The chemical problem at this site on very short patch repair endonuclease is that greasy and charged groups sit side by side. Several tryptophans and a phenylalanine share the surface with acidic and basic side chains, so a binder has to cover aromatic rings without leaving charges buried and unpaired. No experimental measurements went into this work, and all the structures and binding effects described are computational predictions.

The target sequence was: MTDNLTPSQRSSTMSRIRSRDTRVEMMVRRALHFRGHRYRVNAGWLPGKPDIVFTKLRLVVFIDGDFWHGWRFESWSDKLAPYWREKIAGNLARDQRQKAALRLDGWGVLRIWEHEVEDDLAHCVARIERRLARLKLVVELRAQRFHTRRCGVNK

The starting design, a 73-residue minibinder, was: MEERLRRLFGAVMERMQKLPPRLFFRFASRLFRRLRRFWRRESGGERLTREEREEYEAIVREMLPEVAEELAR

This is the structural model for those sequences.
Amino acid sequence: MTDNLTPSQRSSTMSRIRSRDTRVEMMVRRALHFRGHRYRVNAGWLPGKPDIVFTKLRLVVFIDGDFWHGWRFESWSDKLAPYWREKIAGNLARDQRQKAALRLDGWGVLRIWEHEVEDDLAHCVARIERRLARLKLVVELRAQRFHTRRCGVNK
Amino acid sequence: MEERLRRLFGAVMERMQKLPPRLFFRFASRLFRRLRRFWRRESGGERLTREEREEYEAIVREMLPEVAEELAR
């Protein structure tokens, strides 16, 4: 009696678990809000439904659960029955495809493990802020170059 | 990870996978949360101390009966 749910019921159950805001996601959101950042959450319109989206600078952030997203999968995957091993391996492959799709569409992608947030929230926020700062600089430099070309050589 | 600890981890994982998917996910998530600090140390290149190995073993031994109780229901 390893599984008493139908395939459809099993899929729906797992989707509900993954689609809920987690305590860890809320910790990151609150810290970003406190520091004055503006972002959108649970962006269903983007591949992978990123947990946090900075639309202006085009950065998406995923907060990944260790088990579901296969943290160190190779070191423990041999302990899974084929059903679960295929499920988690599939998640890993899908994560890579979603990252590629987002990058192709011009998004920066940052993935943070739940355990990293629990261990050092400030460090995780700093990682996000450093990425935002780099993206902001790139946008500003492009705006300067574009402005210079439009105006010609005035100076 | 030491071979003994790998066998203990495997034993609890084997039992947990007999649970319905929702319960397996819940137990597996809790196990990972309880063991992550030991795996973090190994990932940083540090070996576990004797005390840390004993704590790891205690965690697995505590969870095995909990899984067994759920399976009996």
């Amino acid at each position: 009696m390893t599984d008493n749910l139908t395939p459809s019921q099993r899929s729906s159950t797992m989707s509900r678990i993954r689609s809920r805001d987690t305590r860890v996601e809320m910790m990151v959101r609150r810290a970003l809000h406190f520091r004055g950042h503006r972002y959108r959450v649970n962006a269903g319109w983007l591949p992978g439904k990123p947990d946090i989206v900075f639309t202006k600078l085009r950065l998406v952030v995923f907060i990944d659960g260790d088990f579901w997203h296969g943290w160190r999968f190779e070191s423990w995957s041999d302990k899974l029955a084929p059903y679960w091993r295929e499920k988690i391996a599939g998640n890993l492959a899908r994560d890579q495809r979603q990252k590629a799709a987002l990058r192709l569409d011009g998004w920066g992608v940052l993935r943070i493990w739940e355990h990293e947030v629990e261990d050092d929230l400030a460090h995780c926020v700093a990682r996000i802020e450093r990425r935002l700062a780099r993206l902001k600089l790139v946008v500003e430099l492009r705006a300067q170059r574009f402005h210079t070309r439009r105006c010609g050589v005035n100076k | 990870m030491e071979e003994r600890l790998r066998r203990l981890f495997g034993a609890v994982m084997e039992r947990m996978q007999k649970l319905p998917p929702r319960l397996f996910f819940r137990f597996a998530s809790r196990l990972f949360r309880r063991l992550r600090r030991f795996w973090r140390r190994e990932s940083g290149g540090e070996r576990l101390t004797r005390e840390e190995r004993e704590e790891y073993e205690a965690i697995v031994r505590e969870m095995l009966p909990e899984v067994a109780e759920e399976l009996a229901r």

In the starting model, the binder's first helix lay against the target's Trp76, Lys79 and Leu80. Its second helix ran from the target's Trp84, across Phe67 and Trp68, to Trp71, Arg72, His115, Glu118 and Asp119. A script chose the mutations, and each round was built on and compared with the best design so far.

Round 1 combined F9Q, G10E and R40H, and underperformed the starting design in silico. The binder's Phe9 had rested on the target's Trp76 and Lys79, whereas glutamine reached only Lys79, and the new Glu10 found no steady partner. Binder Arg40 had lain against target Trp71 and His115 and paired with Asp119; histidine traded all that for a hydrogen bond to target Arg72. The pose shifted, and binder Met13 left target Leu80. Losing either the aromatic packing or the salt bridge could have hurt.

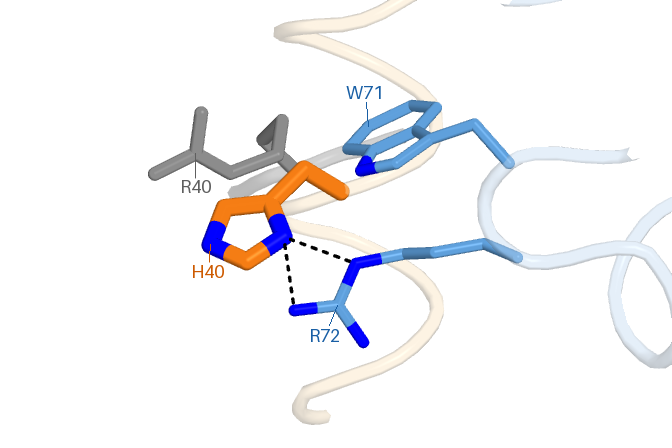
R40H near target Trp71 and Arg72, with the old binder laid onto the new pose; in the close-ups the old side chain is gray, the new one orange and the target's residues blue. Only one of the repeated predictions is pictured each time, with dashes for its possible hydrogen bonds; the description keeps to bonds found in a majority of the models.

Round 2, F25Y with A28L, gave a poorer predicted binder. The binder's Phe25 had touched the target's Ile17, Phe67 and Trp68. Tyrosine kept Ile17 but met Asp21 in place of the aromatic rings, while Leu28 sat on target Phe67 just as alanine had. The added hydroxyl and bulk may have been awkward to accommodate around Phe67.

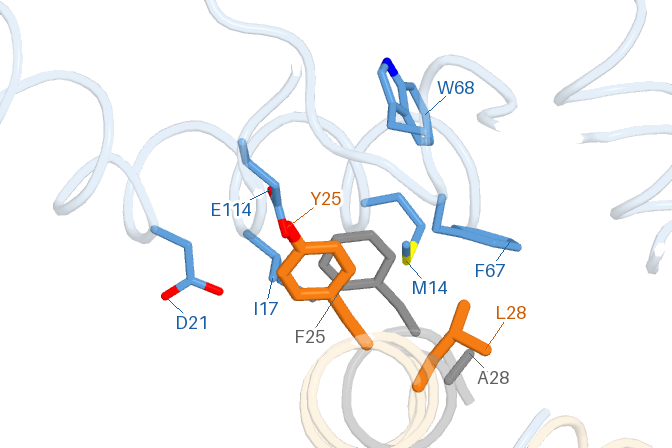
F25Y and A28L among target residues including Ile17, Asp21, Phe67 and Trp68.

In round 3, M13E, F24Y and R33K together underperformed in silico, and the binder could not be placed with confidence. Previously, its Met13 had packed against target Lys79 and Leu80, its Phe24 against Phe67 and Trp84, and its Arg33 had only grazed Glu118. Adding a carboxylate and a hydroxyl to largely nonpolar contacts probably carried a desolvation cost, though there was no reliable pose to check this against.

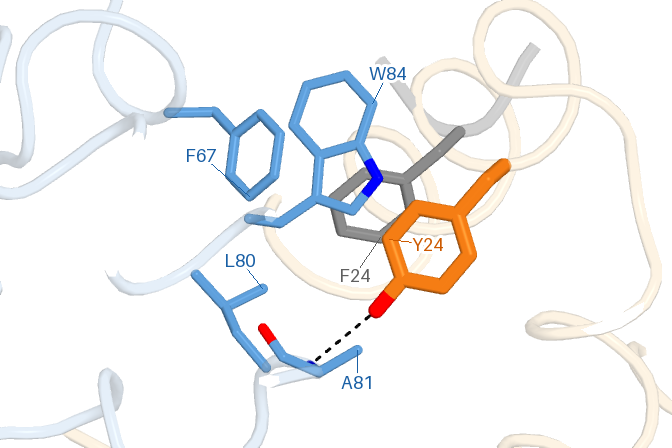
F24Y beside target Phe67, Leu80, Ala81 and Trp84.

Round 4 brought Q17Y and F32Y, and the result was a much poorer predicted binder, again with an uncertain pose. The binder's Gln17 had hydrogen bonded to the backbone of target Lys79 and Ala81, and its Phe32 had nestled against Phe67 and Trp76. A glutamine amide can both donate and accept hydrogen bonds in a geometry that tyrosine cannot copy. That loss is a plausible cause, as is the extra hydroxyl at position 32.

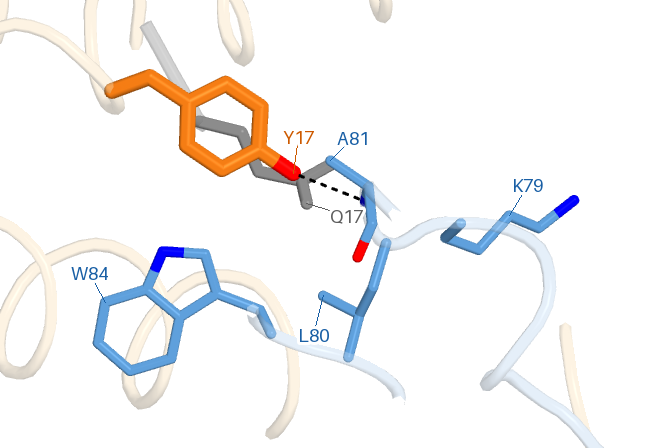
Q17Y next to target Lys79, Leu80, Ala81 and Trp84.

With P21N, R36Q and R40M, round 5 underperformed in silico. Binder Asn21 kept proline's contact with target Trp84 and added Tyr83. Binder Gln36 stayed on target His115, reached Trp71 and hydrogen bonded to Asp66, while Met40 still lay on Trp71 and His115. However, the arginines' salt bridges to target Glu118 and Asp119 were gone, and the first helix lost touch with Trp76 and Leu80. I would infer that neutral packing was a poor substitute for charge pairing here.

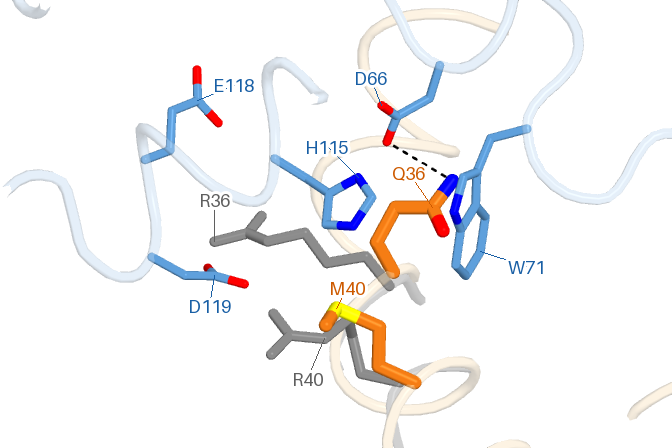
R36Q and R40M with target Asp66, Trp71, His115, Glu118 and Asp119.

Round 6 tested R41K alone and came out about level in silico. Neither side chain at binder position 41 held a steady contact with the target, and the swap preserved the charge. The starting design remained the best design so far.

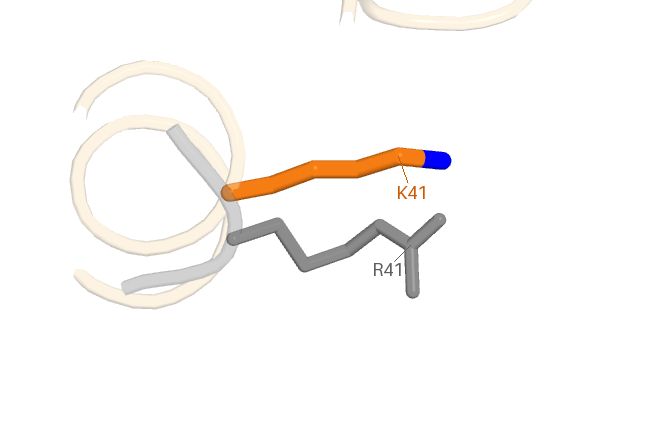
R41K, with no target residue close enough to be drawn.

Q17M, P21N and F24I, in round 7, underperformed badly in silico and left no trustworthy pose. Methionine lacks the amide with which binder Gln17 had held the target's backbone. The other mutations took away the rings of binder Pro21 and Phe24, both of which had leaned on target Trp84. Several neighbouring supports changed at once, so none can be singled out.

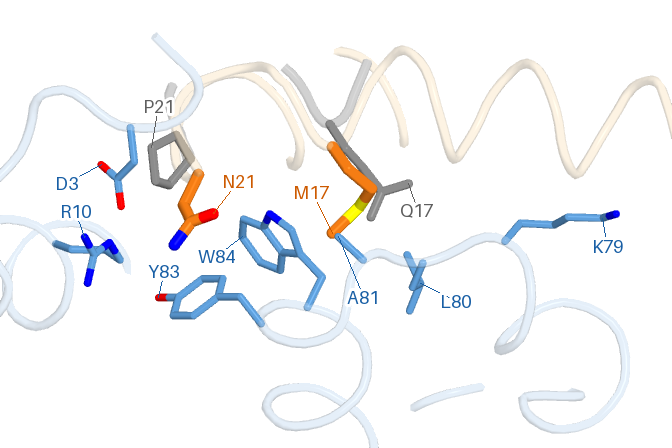
Q17M and P21N near target Lys79, Ala81, Tyr83 and Trp84, with the variant laid onto the earlier design's pose.

Round 8 made the single mutation F25P, which outperformed the starting design in silico and became the best design so far. Where phenylalanine had contacted target Ile17, Phe67 and Trp68, proline sat against Trp68 and Trp84. Binder Phe24 also gained target Leu80, and binder Arg33 formed salt bridges with Asp21 and Glu114. Proline is usually tolerated near the start of a helix, as here, and its compact ring packs well on tryptophan. It may have let the second helix settle more snugly than phenylalanine or tyrosine allowed.

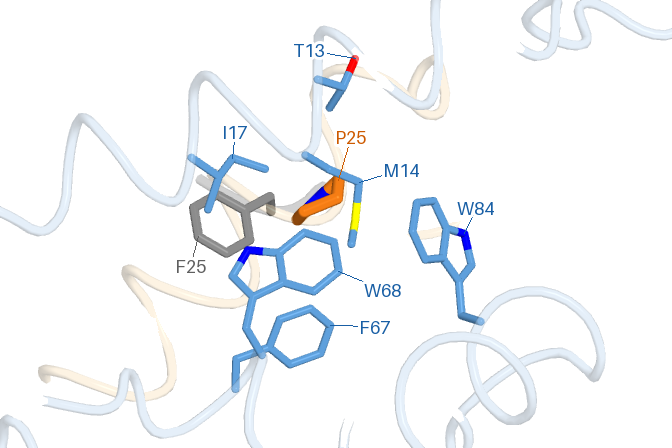
F25P among target residues including Ile17, Phe67, Trp68 and Trp84.

Round 9 added S29V and R40K, yielding a better predicted binder, and both were carried forward. Binder Ser29 had only brushed target Phe67 and Trp68, whereas valine packed against Phe67. Binder Lys40 preserved arginine's contacts with target Trp71 and His115 and its salt bridge to Asp119, although binder Arg33 let go of Asp21. A nonpolar group against the phenyl ring is an appealing explanation, but the mutations were not tested separately.

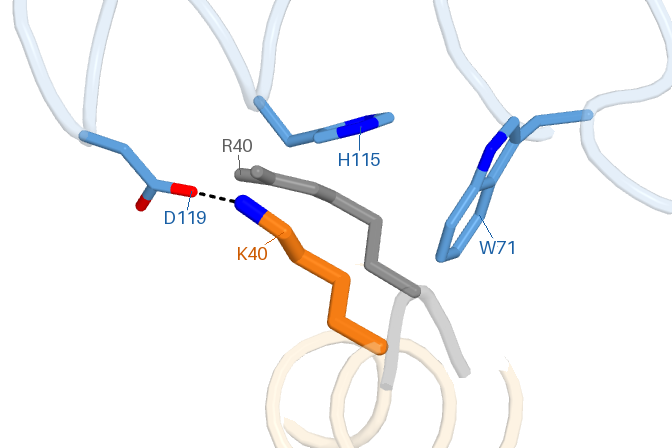
R40K with target Trp71, His115 and Asp119.

The round 10 pair, F9M and R36F, produced a far poorer predicted binder with no dependable placement. In the best design so far, binder Arg36 had been bridging to target Asp66, Glu114 and Glu118 while lying against Trp71 and His115. Phenylalanine could offer those acids no countercharge. Methionine also removed the binder's ring from beside target Trp76 and Lys79, which may have added to the damage.

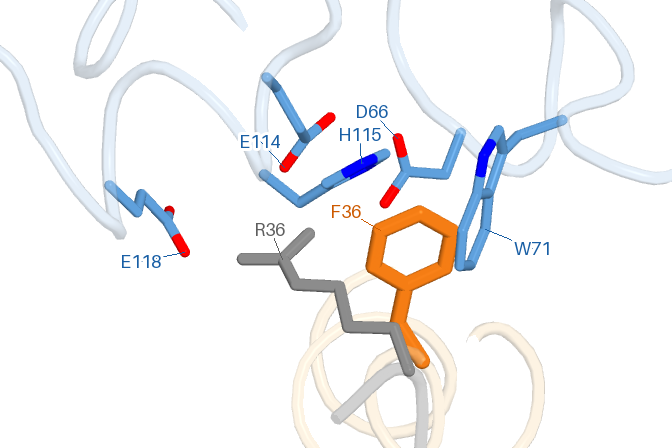
R36F near target Asp66, Trp71, Glu114, His115 and Glu118, with the variant laid onto the earlier design's pose.

Round 11 joined G10R to two reversions, P25F and K40R, and underperformed by a wide margin in silico. Binder Arg10 lay against target Lys79, which glycine had scarcely reached, putting like charges together. Binder Phe25 returned to target Ile17, Phe67 and Trp68 and gave up Trp84, and binder Phe24 lost Leu80. Arginine at position 40 made the same contacts as lysine. Undoing the proline probably mattered, given round 8, with repulsion at position 10 a possible further cost.

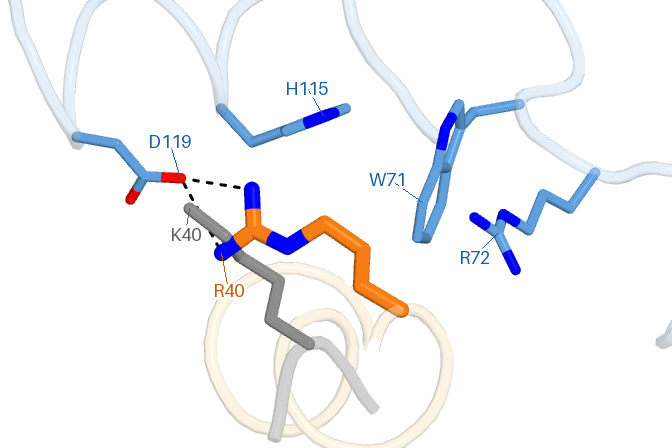
K40R with target Trp71, Arg72, His115 and Asp119.

In round 12, A28S, F32W and R36E made a much poorer predicted binder whose position could not be trusted. Binder Ala28 had sat on target Phe67, and Phe32 had fitted against Asp66, Phe67 and Trp76. Serine added polarity there and tryptophan added bulk. Glutamate at binder position 36 reversed a charge that had been paired with the target's acids, which seems the likeliest culprit, though it was not isolated.

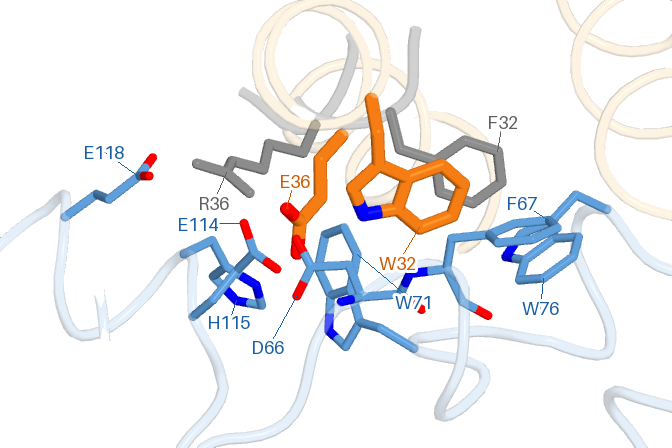
R36E and F32W near target Asp66, Phe67, Trp76, Glu114 and Glu118, with the variant laid onto the earlier design's pose.

Round 13 introduced E2S, V29I and S43D, which together outperformed the best design so far in silico and were all kept. Binder position 2 had no steady target contact before or after. Binder Ile29 stayed on target Phe67 with a slightly larger nonpolar group, and Asp43 replaced serine's hydrogen bond to target Arg72 with a salt bridge. Binder Pro25 gained target Phe67 and Trp39 packed on Arg72, while Arg36 lost its pairing with Asp66 and Glu114. The new charge pair and the added packing could both have contributed.

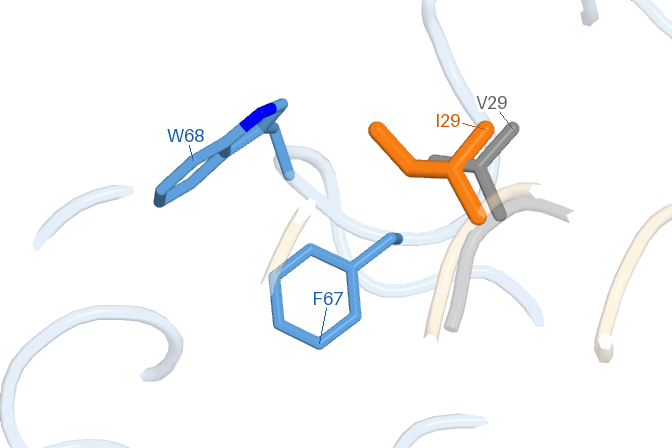
V29I beside target Phe67 and Trp68.

E14R, in round 14, was neither a better nor a poorer predicted binder, and was not kept. Binder position 14 made no lasting contact with the target in either form, which probably explains why even a charge reversal mattered so little.

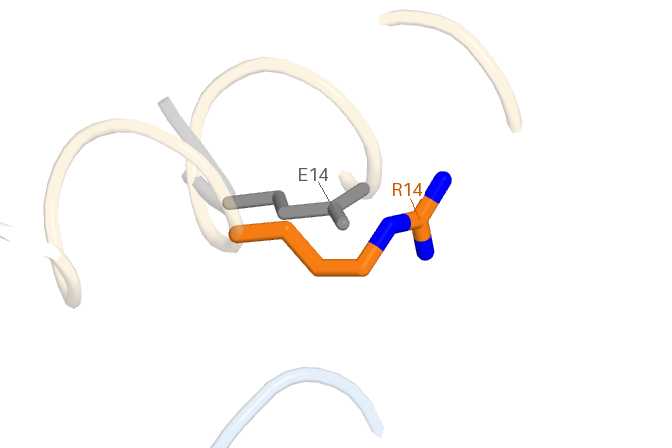
E14R, with no target residue near enough to be shown.

Round 15, R37P with V67L, performed about the same in silico and was also set aside. Neither binder position, in the second and third helices respectively, engaged the target. Binder Arg36 regained its salt bridge to target Asp66, and binder Arg33 moved away from the like-charged Arg20. Those changes looked favorable, so the contacts do not explain the flat result.

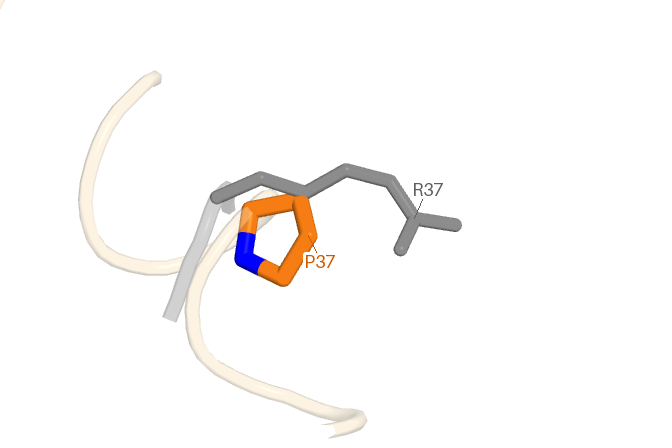
R37P, with no target residue within drawing range.

Round 16 paired Q17L with R36L and heavily underperformed in silico. Binder Gln17 had been hydrogen bonding to the backbone of target Lys79 and Ala81; leucine instead lay against Phe67, Trp76 and Lys79 in a different pose. Binder Arg36 had been paired with target Glu118 and Asp119, whereas Leu36 had no steady contact at all. Removing polar anchors from both ends of the interface probably let the binder settle elsewhere.

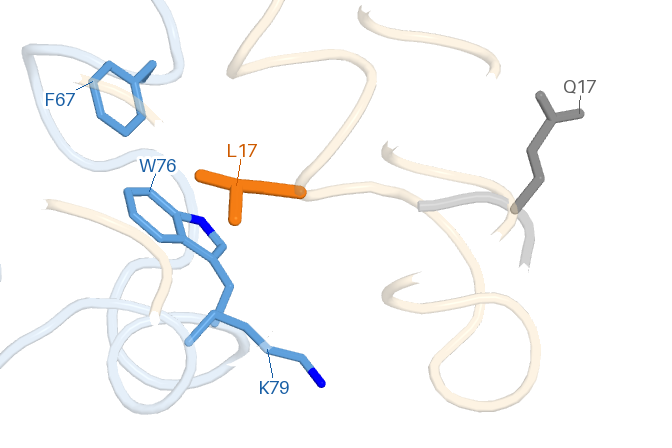
Q17L with target Phe67, Trp76 and Lys79, the old binder laid onto the new pose.

The best design overall came from round 13 and differed from the start by E2S, F25P, S29I, R40K and S43D. It was a far better predicted binder than the starting design, with a confidently modelled interface.

Its sequence was: MSERLRRLFGAVMERMQKLPPRLFPRFAIRLFRRLRRFWKREDGGERLTREEREEYEAIVREMLPEVAEELAR

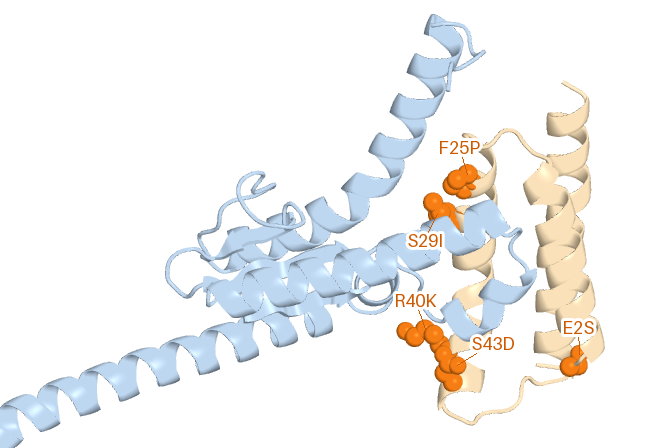
The whole final complex, with the target pale blue, the binder pale orange and the side chains that differ from the start as orange spheres.

For this target, the predictions favored a closely fitted nonpolar centre with polar anchors on either side. In the centre, binder Phe24, Pro25, Ala28, Ile29 and Phe32 surrounded target Phe67, with Phe9 covering Trp76, Pro21 on Trp84 and Trp39 on Trp71. The best-supported single choice was proline over phenylalanine at position 25. On one side, the predictions favored glutamine at binder position 17 for the backbone of target Lys79 and Ala81. On the other, they favored arginine at 36 and a positive side chain such as lysine at 40, facing target Glu118 and Asp119, plus aspartate at 43 for target Arg72.

The changes to avoid, judging mostly from combined mutations, were replacing Gln17, removing the positive charge at 36 or 40, putting an aromatic ring at 25, and adding hydroxyls or charges to the nonpolar contacts. The substitutions tried at binder positions 14, 37, 41 and 67, away from the target, made little difference to predicted binding.